The target was a helix-turn-helix transcriptional regulator from Gammaproteobacteria.

Target sequence: MSQEKTIGLVYLITEKSPQSQLFADYLHDHTNCSISIYSPDVTIPSSPVEKLLILIDSDHISVEALPDWQEKLPEALTKVPLAAFNIRDMDHALEALSCAQLKGVFYRNESLEVFCKGIHALLDDELWMSRDLMARLILFYRKYQSNAFRPACGLTNREMEIISLLSAGSSNQQIADKLFVSEHTVKSHLYNIFRKINVHNRIQALNWIHQNLGPILPNIETARSLQRHR

Starting minibinder sequence: SDEDEQDRRDTQAAIDYLQRLAAESEDEEEAELIREVIAALREAGRTNLRKAGKVARALLEGPNTFIIKQVALALLQS

Modelled complex:
């Protein structure tokens, strides 16, 4: 038990305050990890530490800001597991997952025991998501299994919604309005979509959608209509 | 001492604030946690005033998330 600092390093992305310091001290004592607190506005340093986890305080980085924040991570940190905490509910978790490559989610009412177990699991390169969240993701994939594009292209639920609106001719502002997000958030999603489907612009994306998703999109709308009428 | 009096004032201020939060809370699990923190602050105020003051000052910074209340309780009871 001699060198507790050697178990791992956690970057806690939140406002530096007496409260966050108490939390960091608690985590240090109960996970045997070194904890460093960084504001969302600060460029976080790369580290040679073998096990690193980044914990994002959802009270201090909005869903809309996540894509830009993740884009600003140093290249050395792009493979480091990310997790978010202070997540309000499953809908908030799904939105955060649509905006960042999270490996873990901790809800606002999470017990400290579960939180510490989740940190250790994430440091061991495991996922940390509730059974209900994972079941909802699996159910969504099952509903679209007859639509081969989702497994092949790796689009998130939010990216699927944006593609549907894009194919209907919506502008970025119209998509933002309909999804209750900023136009900046829509542009961030479109960047990720274009990368995943290997296109460079909107015209190429529309051609890709027509070629790959044309027969499938009416099925998505029909399934949504049946779900609403149940 | 002046330091003891400040710790007592801060501890009582935190208790008063938490009592308002408990009264406003619609979540019974949160309200019970708040009441536990209040009880722990009162006990620490009698047995370890320095610790009570330190935790109280952190709690007064608000907002107090569910996680922060749990951390405060664990520290006060340690």
């Amino acid at each position: 038990m001699s060198q507790e600092k050697t178990i791992g390093l956690v970057y806690l992305i939140t406002e530096k305050s007496p409260q966050s310091q108490l939390f960091a001290d608690y985590l240090h004592d109960h996970t045997n990890c070194s904890i460093s607190i960084y504001s969302p506005d600060v460029t976080i340093p790369s580290s040679p530490v073998e096990k690193l986890l980044i914990l994002i305080d959802s009270d201090h980085i909005s869903v809309e800001a996540l894509p830009d924040w993740q884009e600003k991570l140093p290249e050395a940190l792009t493979k480091v597991p990310l997790a978010a905490f202070n997540i309000r509910d499953m809908d908030h978790a799904l939105e955060a997952l649509s905006c960042a490559q999270l490996k873990g989610v901790f809800y606002r009412n999470e017990s400290l025991e579960v939180f510490c177990k989740g940190i250790h699991a994430l440091l061991d390169d495991e996922l940390w998501m509730s059974r209900d969240l994972m079941a909802r993701l699996i159910l969504f994939y099952r509903k679209y299994q007859s639509n081969a594009f989702r497994p092949a292209c790796g689009l998130t639920n939010r990216e699927m919604e944006i593609i549907s609106l894009l194919s209907a001719g919506s502008s970025n502002q119209q998509i933002a309005d309909k999804l209750f997000v900023s136009e900046h958030t829509v542009k961030s999603h479109l960047y990720n979509i274009f990368r995943k489907i290997n296109v460079h612009n909107r015209i190429q994306a529309l051609n890709w959608i027509h070629q790959n998703l044309g027969p499938i999109l009416p099925n998505i709308e029909t399934a949504r209509s049946l779900q609403r009428h149940r | 001492s002046d330091e003891d009096e400040q710790d007592r004032r801060d501890t009582q201020a935190a208790i008063d604030y938490l009592q308002r939060l408990a009264a406003e809370s619609e979540d019974e699990e949160e309200a019970e946690l708040i009441r536990e923190v209040i009880a722990a602050l009162r006990e620490a105020g009698r047995t370890n005033l320095r610790k009570a003051g330190k935790v109280a000052r952190a709690l007064l910074e608000g907002p107090n998330t569910f996680i922060i209340k749990q951390v405060a309780l664990a520290l006060l009871q340690s």

Every structure and effect reported here came from computational prediction, and none was measured.

The first design put serine in place of the binder's Ala58 and tyrosine in place of Phe66. Ala58, in helix 3, had rested against target Pro18 and Leu22, and Phe66, in helix 4, against target Asn109. Predicted affinity decreased sharply. Ser58 kept a backbone hydrogen bond to target Gln19 but lost the nonpolar contacts, while Tyr66 touched target Arg108 and Asn109. A hydroxyl may have suited the Pro18 and Leu22 patch poorly, though neither change was tested alone.

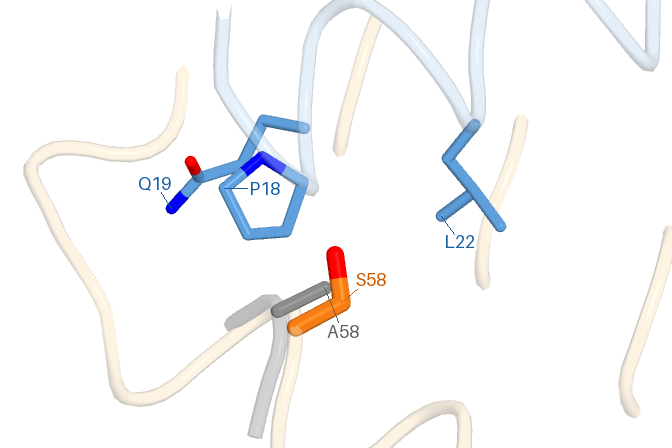
Serine in place of Ala58, with the old side chain gray, the new one orange, and target Pro18, Gln19 and Leu22 blue. Dashes in these pictures mark polar contacts in a single prediction; only those that persist from model to model count as bonds in the text.

Again from the starting sequence, serine went in place of Glu61, which touched target Pro18 from helix 3, and tyrosine in place of Ile68, which touched target Gln19 from helix 4. The pair was predicted to stabilize the complex, and this design became the parent sequence. Ser61 stayed against Pro18, Tyr68 spread across target Gln19, Ser20 and Phe23, and binder Leu75 reached target Leu22. The ring's broader coverage plausibly helped, but its share could not be separated from the serine's.

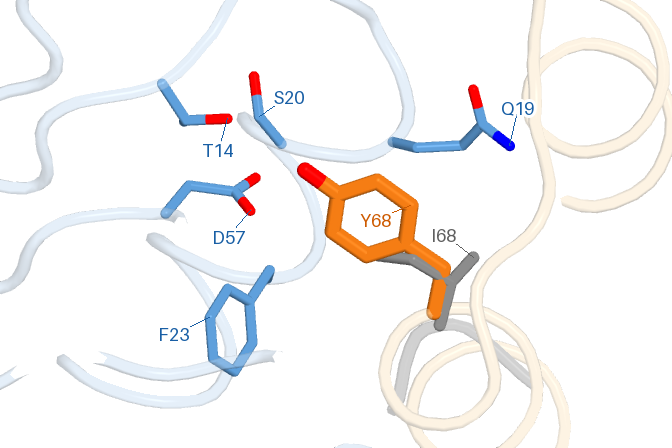
Tyrosine in place of Ile68, near target Gln19, Ser20 and Phe23.

Serine was next tried in place of Thr65, a binder loop residue that only grazed target Asp59, Asn86 and Arg108. Predicted affinity held about level, and the parent sequence was kept. Serine made the same faint contacts, so the threonine methyl group probably contributed little.

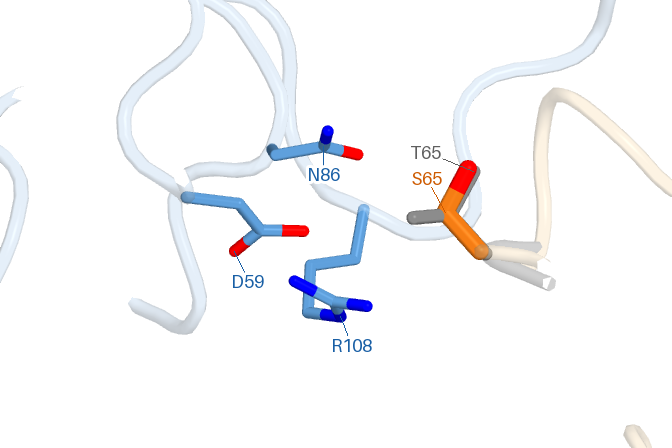
Serine in place of Thr65, near target Asp59, Asn86 and Arg108.

Phenylalanine in place of Tyr68 removed the hydroxyl from the ring lying on target Gln19, Ser20 and Phe23. This was computed to be unfavorable and was dropped. Phe68 touched target Gln19 and Leu22, leaving Ser20 and Phe23. Among other shifts, binder Lys54 gained contact with Leu22 as Val71 lost it, and binder Glu29 and Phe66 lost their respective contacts with target Asn109 and Arg108. The cost may have come from this wider rearrangement.

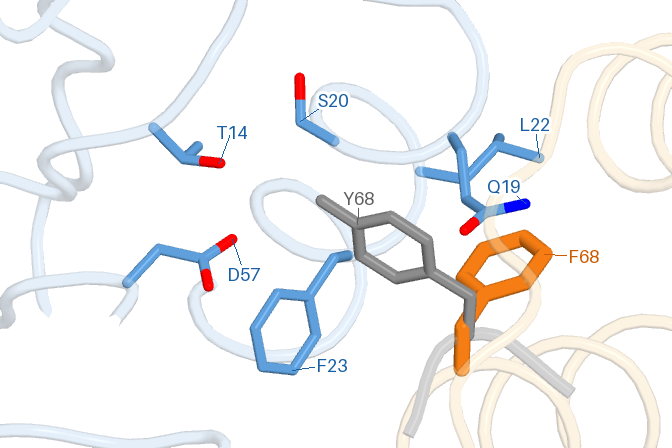
Phenylalanine in place of Tyr68, near target Gln19, Ser20, Leu22 and Phe23.

Two helix 4 changes came together: glutamate in place of Phe66 and threonine in place of Gln70. In the parent sequence, Phe66 lay against target Arg108 and Asn109, and Gln70 hydrogen-bonded to the backbone of target Glu110 and Leu112. The design was expected to be a much weaker binder. Glu66 retained only Asn109, and Thr70 touched Leu112 without the hydrogen bonds. Threonine was probably too short to reach the backbone, although losing the ring could also have mattered.

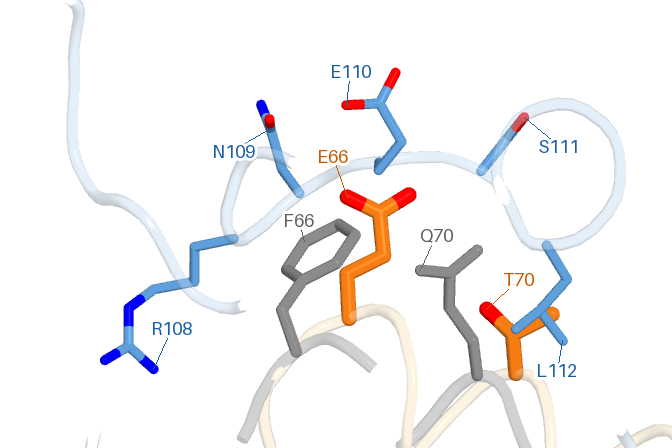
Threonine in place of Gln70 and glutamate in place of Phe66, along target Arg108 to Leu112.

Another design put methionine in place of Phe66 and histidine in place of Gln70, the same residues facing target Arg108 to Leu112. It was predicted to destabilize the complex greatly. Met66 preserved contact with Arg108 and Asn109, whereas His70 touched Leu112 but made no backbone hydrogen bonds. This again suggested that those bonds mattered, without isolating them.

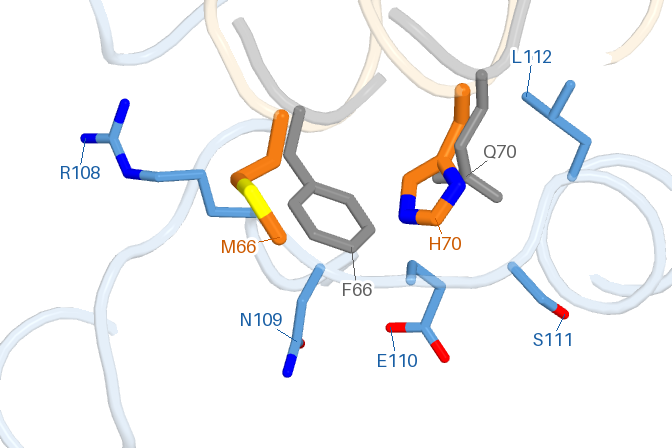
Histidine in place of Gln70 and methionine in place of Phe66, along target Arg108 to Leu112.

Arginine in place of Gln70 altered only the residue bonded to the backbone of target Glu110 and Leu112. The change was predicted to be tolerated, with no advantage, and was not carried forward. Arg70 hydrogen-bonded to the backbone of target Asn109 and Glu110 and lay against Ser111 and Leu112. A long, flexible donor could apparently do glutamine's job.

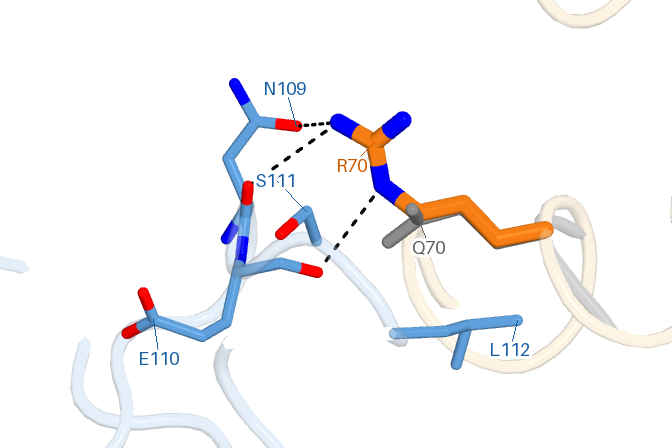
Arginine in place of Gln70, beside target Asn109, Glu110, Ser111 and Leu112.

In the binder loop before helix 4, proline went in place of Asn64, which had hydrogen-bonded to target Gln19. Predicted affinity increased, and Pro64 joined Ser61 and Tyr68 in the parent sequence. Proline only brushed Gln19, and binder Phe66 lost contact with target Arg108, so the contacts did not explain the gain. Proline's restricted backbone may have held the loop in a shape suited to binding.

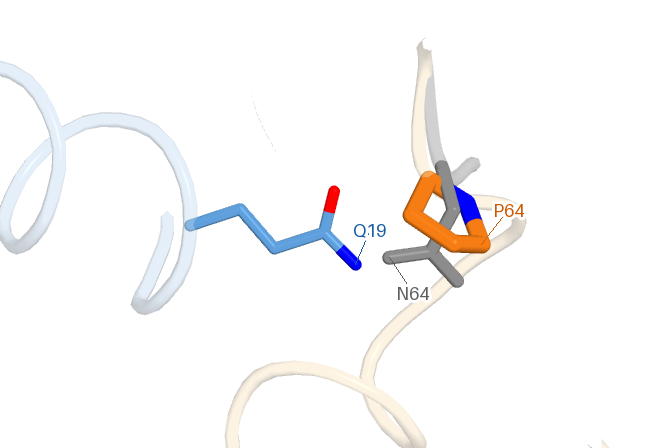
Proline in place of Asn64, near target Gln19.

Methionine was then put in place of Ile67, the helix 4 residue seated against target Phe23 and Phe115. The result was expected to be a weaker binder and was set aside. Met67 touched both rings, and binder Val71 gained target Tyr26, so no lost contact accounted for it. The more flexible side chain may have been costlier to hold still.

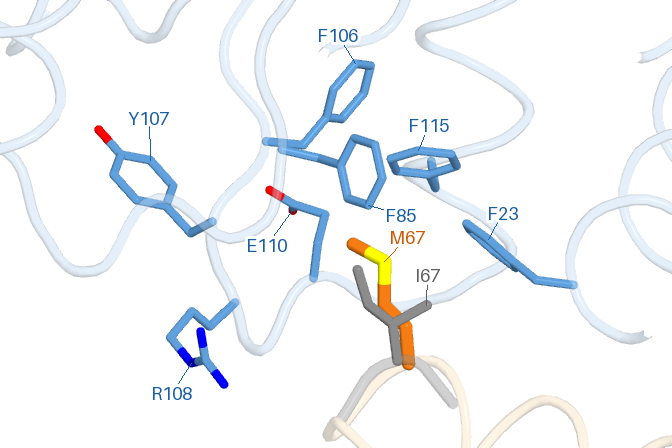
Methionine in place of Ile67, near target Phe23, Phe85 and Phe115.

The next design carried glycine in place of Ala58, which touched target Pro18 and Leu22, and aspartate in place of Phe66, which touched target Asn109. Together they were predicted to be severely damaging. Gly58 kept only its backbone hydrogen bond to target Gln19, and Asp66 scarcely reached target Arg108. Both changes removed nonpolar surface, and glycine could also have loosened helix 3, so either might have been responsible.

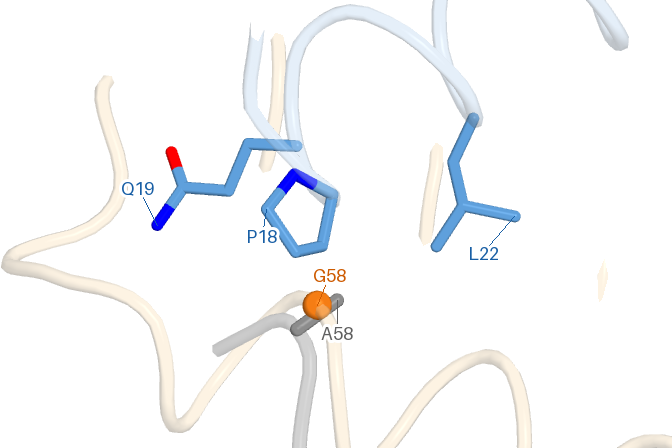
Glycine in place of Ala58, beside target Pro18, Gln19 and Leu22.

Isoleucine in place of Phe66 was paired with tryptophan in place of Tyr68, replacing the rings on target Asn109 and on target Gln19, Ser20 and Phe23. The combination was computed to be highly unfavorable. Ile66 still met Asn109, while Trp68 held only Gln19. Tryptophan may have been too bulky, or branched isoleucine a poor substitute for a flat ring.

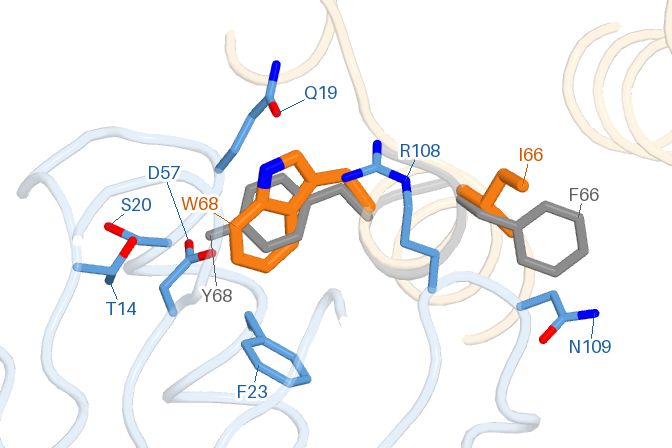
Tryptophan in place of Tyr68 and isoleucine in place of Phe66, near target Gln19, Ser20, Phe23 and Asn109.

Glutamine went in place of Pro63, a loop residue at the fringe of target Gln19, along with valine in place of Tyr68, which covered target Gln19, Ser20 and Phe23. Predicted affinity barely moved, and the parent sequence stood. Gln63 remained peripheral, and Val68 touched only Gln19. Tyrosine's wider contacts thus seemed dispensable here, unless glutamine or a new contact between binder Val71 and target Tyr26 compensated.

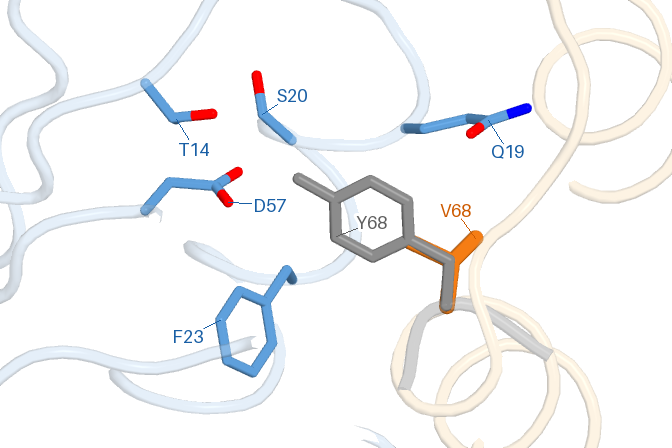
Valine in place of Tyr68, near target Gln19, Ser20 and Phe23.

Histidine in place of Glu29 accompanied tryptophan in place of Ser61. Glu29, in helix 2, had just skimmed target Asn109, and Ser61 had touched target Pro18. The pair was computed to be neutral and was not kept. His29 had no lasting target contact, while Trp61 lay on target Ser17 and Pro18. Position 61 probably sat at an open edge, with room for bulk but little reward for it.

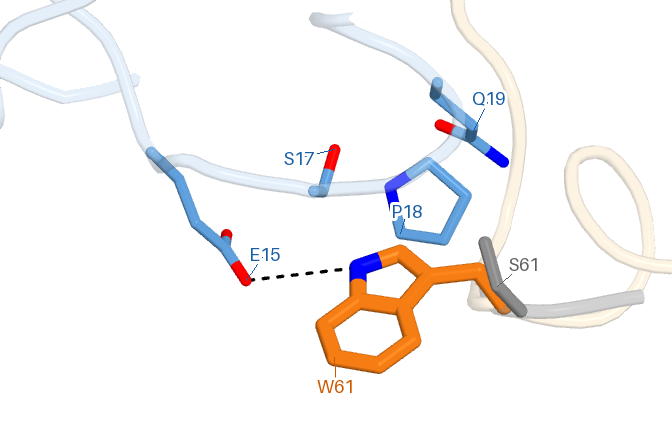
Tryptophan in place of Ser61, near target Glu15, Ser17, Pro18 and Gln19.

Leucine was tried in place of Ile67, against target Phe23 and Phe115. The design was expected to bind about as well as the parent sequence, which was retained. Leu67 touched both rings and target Phe85, while binder Gln70 lost its hydrogen bond to target Leu112. This aromatic pocket appeared to accept either branched hydrocarbon side chain.

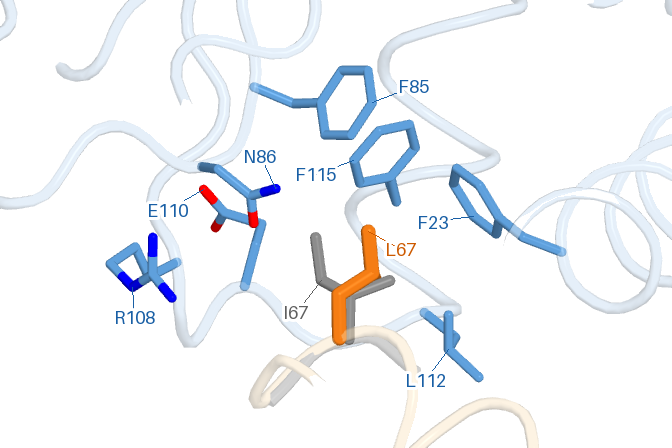
Leucine in place of Ile67, near target Phe23, Phe85, Leu112 and Phe115.

Lysine in place of Ile67 brought a charged side chain to the same site on target Phe23 and Phe115. A large decrease in predicted affinity followed. Lys67 kept both contacts and hydrogen-bonded to the backbone of target Glu110. Binder Gln70 lost its bond to target Leu112, but that had also happened with leucine, so burying a charge among aromatic rings was the likelier cause.

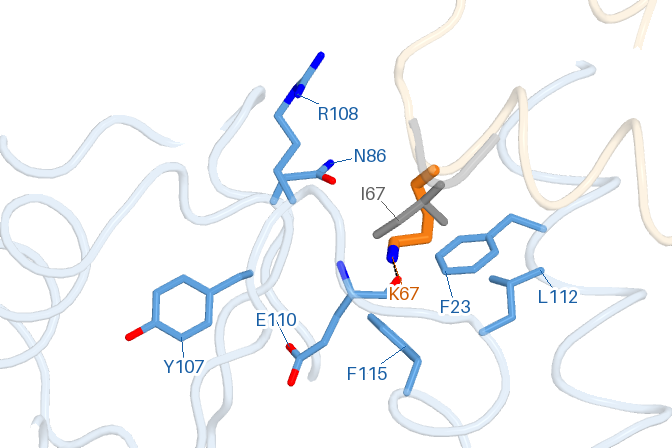
Lysine in place of Ile67, near target Phe23, Glu110, Leu112 and Phe115.

Phenylalanine in place of Tyr68, the residue on target Gln19, Ser20 and Phe23, was tested again, now with Pro64 present. It was predicted to be tolerated without benefit, and tyrosine stayed. Phe68 again touched target Gln19 and Leu22; binder Ala58 and Val71 lost Leu22, and Val71 gained target Tyr26. The hydroxyl's value seemed to depend on the surrounding sequence, perhaps through the nearby loop.

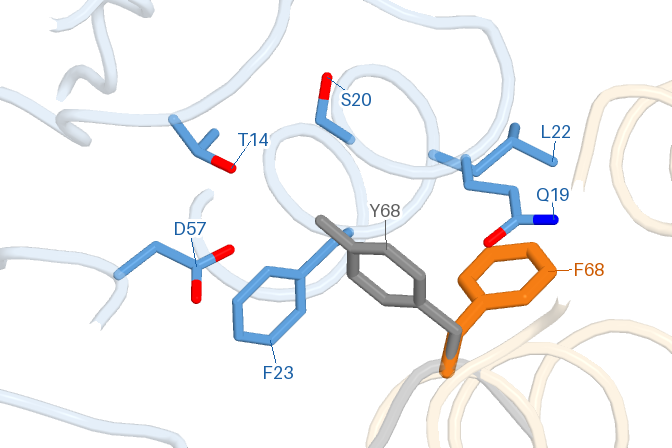
Phenylalanine in place of Tyr68, beside target Gln19, Ser20, Leu22 and Phe23.

Arginine went in place of Ala13, a helix 1 residue with no persistent target contact. Predicted affinity was essentially unchanged, and alanine was kept. Arg13 also found no partner on the target, presumably because it lay too far from the interface.

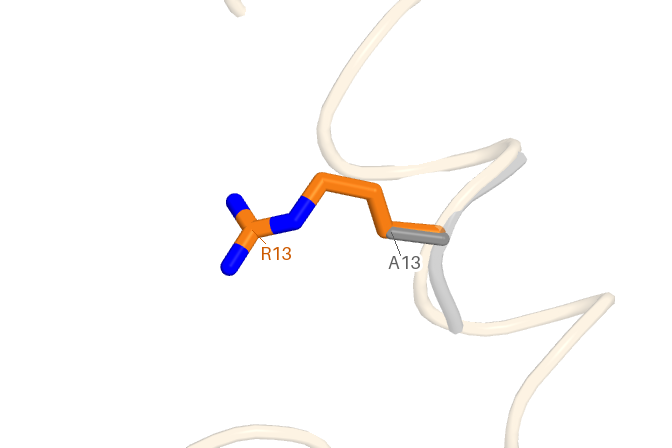
Arginine in place of Ala13, with no target residue close enough to be drawn.

Asparagine was put in place of Gly62, a binder loop residue with a backbone hydrogen bond to target Gln19. This was predicted to destabilize the complex and was not adopted. Asn62 kept that bond and added another to target Glu15, leaving the result unexplained by contacts. The loop may have needed a backbone conformation that glycine adopts more easily.

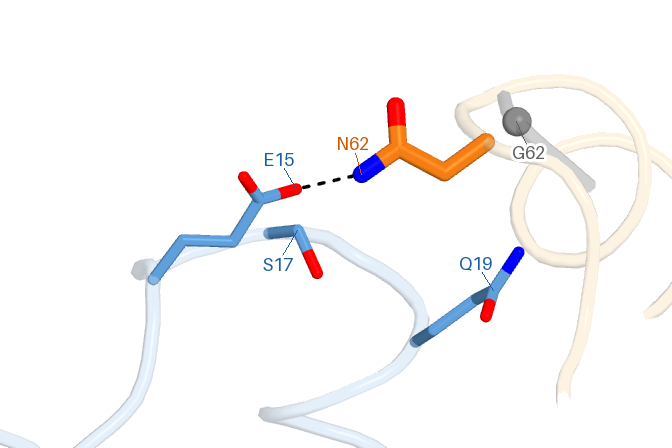
Asparagine in place of Gly62, near target Glu15, Ser17 and Gln19.

The best design overall carried serine in place of Glu61, proline in place of Asn64 and tyrosine in place of Ile68. It was expected to be a much stronger binder than the starting sequence, and its interface was modelled with confidence.

Final sequence: SDEDEQDRRDTQAAIDYLQRLAAESEDEEEAELIREVIAALREAGRTNLRKAGKVARALLSGPPTFIYKQVALALLQS

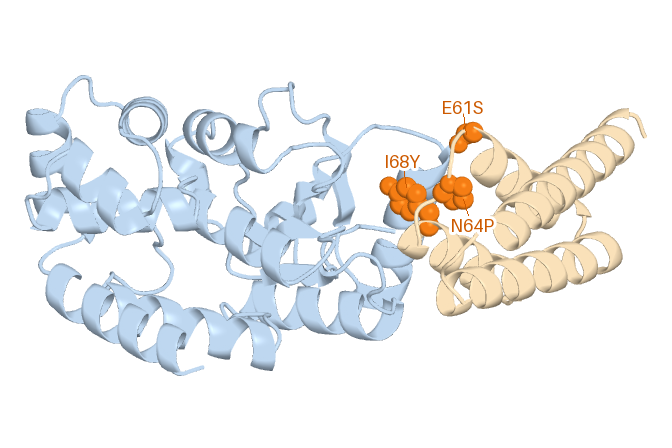
The whole final complex, with the target pale blue, the binder pale orange and the side chains that differ from the start as orange spheres.

For this target, the predictions favored an interface carried mainly by binder helix 4. Position 67 did best with isoleucine or leucine against target Phe23 and Phe115, and position 70 with a long hydrogen-bond donor, glutamine or arginine, reaching the target backbone around Glu110. Tyrosine at 68 covered target Gln19, Ser20 and Phe23, although designs with phenylalanine or valine matched it once Pro64 was present. Binder Val71, Ala74 and Leu75, never varied, added nonpolar contacts across target Leu22, Phe23, Tyr26 and Leu112. In the preceding binder loop, the predictions favored glycine at 62 and proline at 64, while positions 61 and 65 appeared permissive.

The predictions disfavored methionine and especially lysine at 67, and asparagine at 62. Every design that replaced Ala58 or Phe66 lost much predicted affinity, including those with threonine or histidine at 70 or tryptophan at 68. Those changes always came in pairs, so the cautious choice was to avoid them all, keeping a small nonpolar alanine against target Pro18 and Leu22 and a phenylalanine against target Asn109.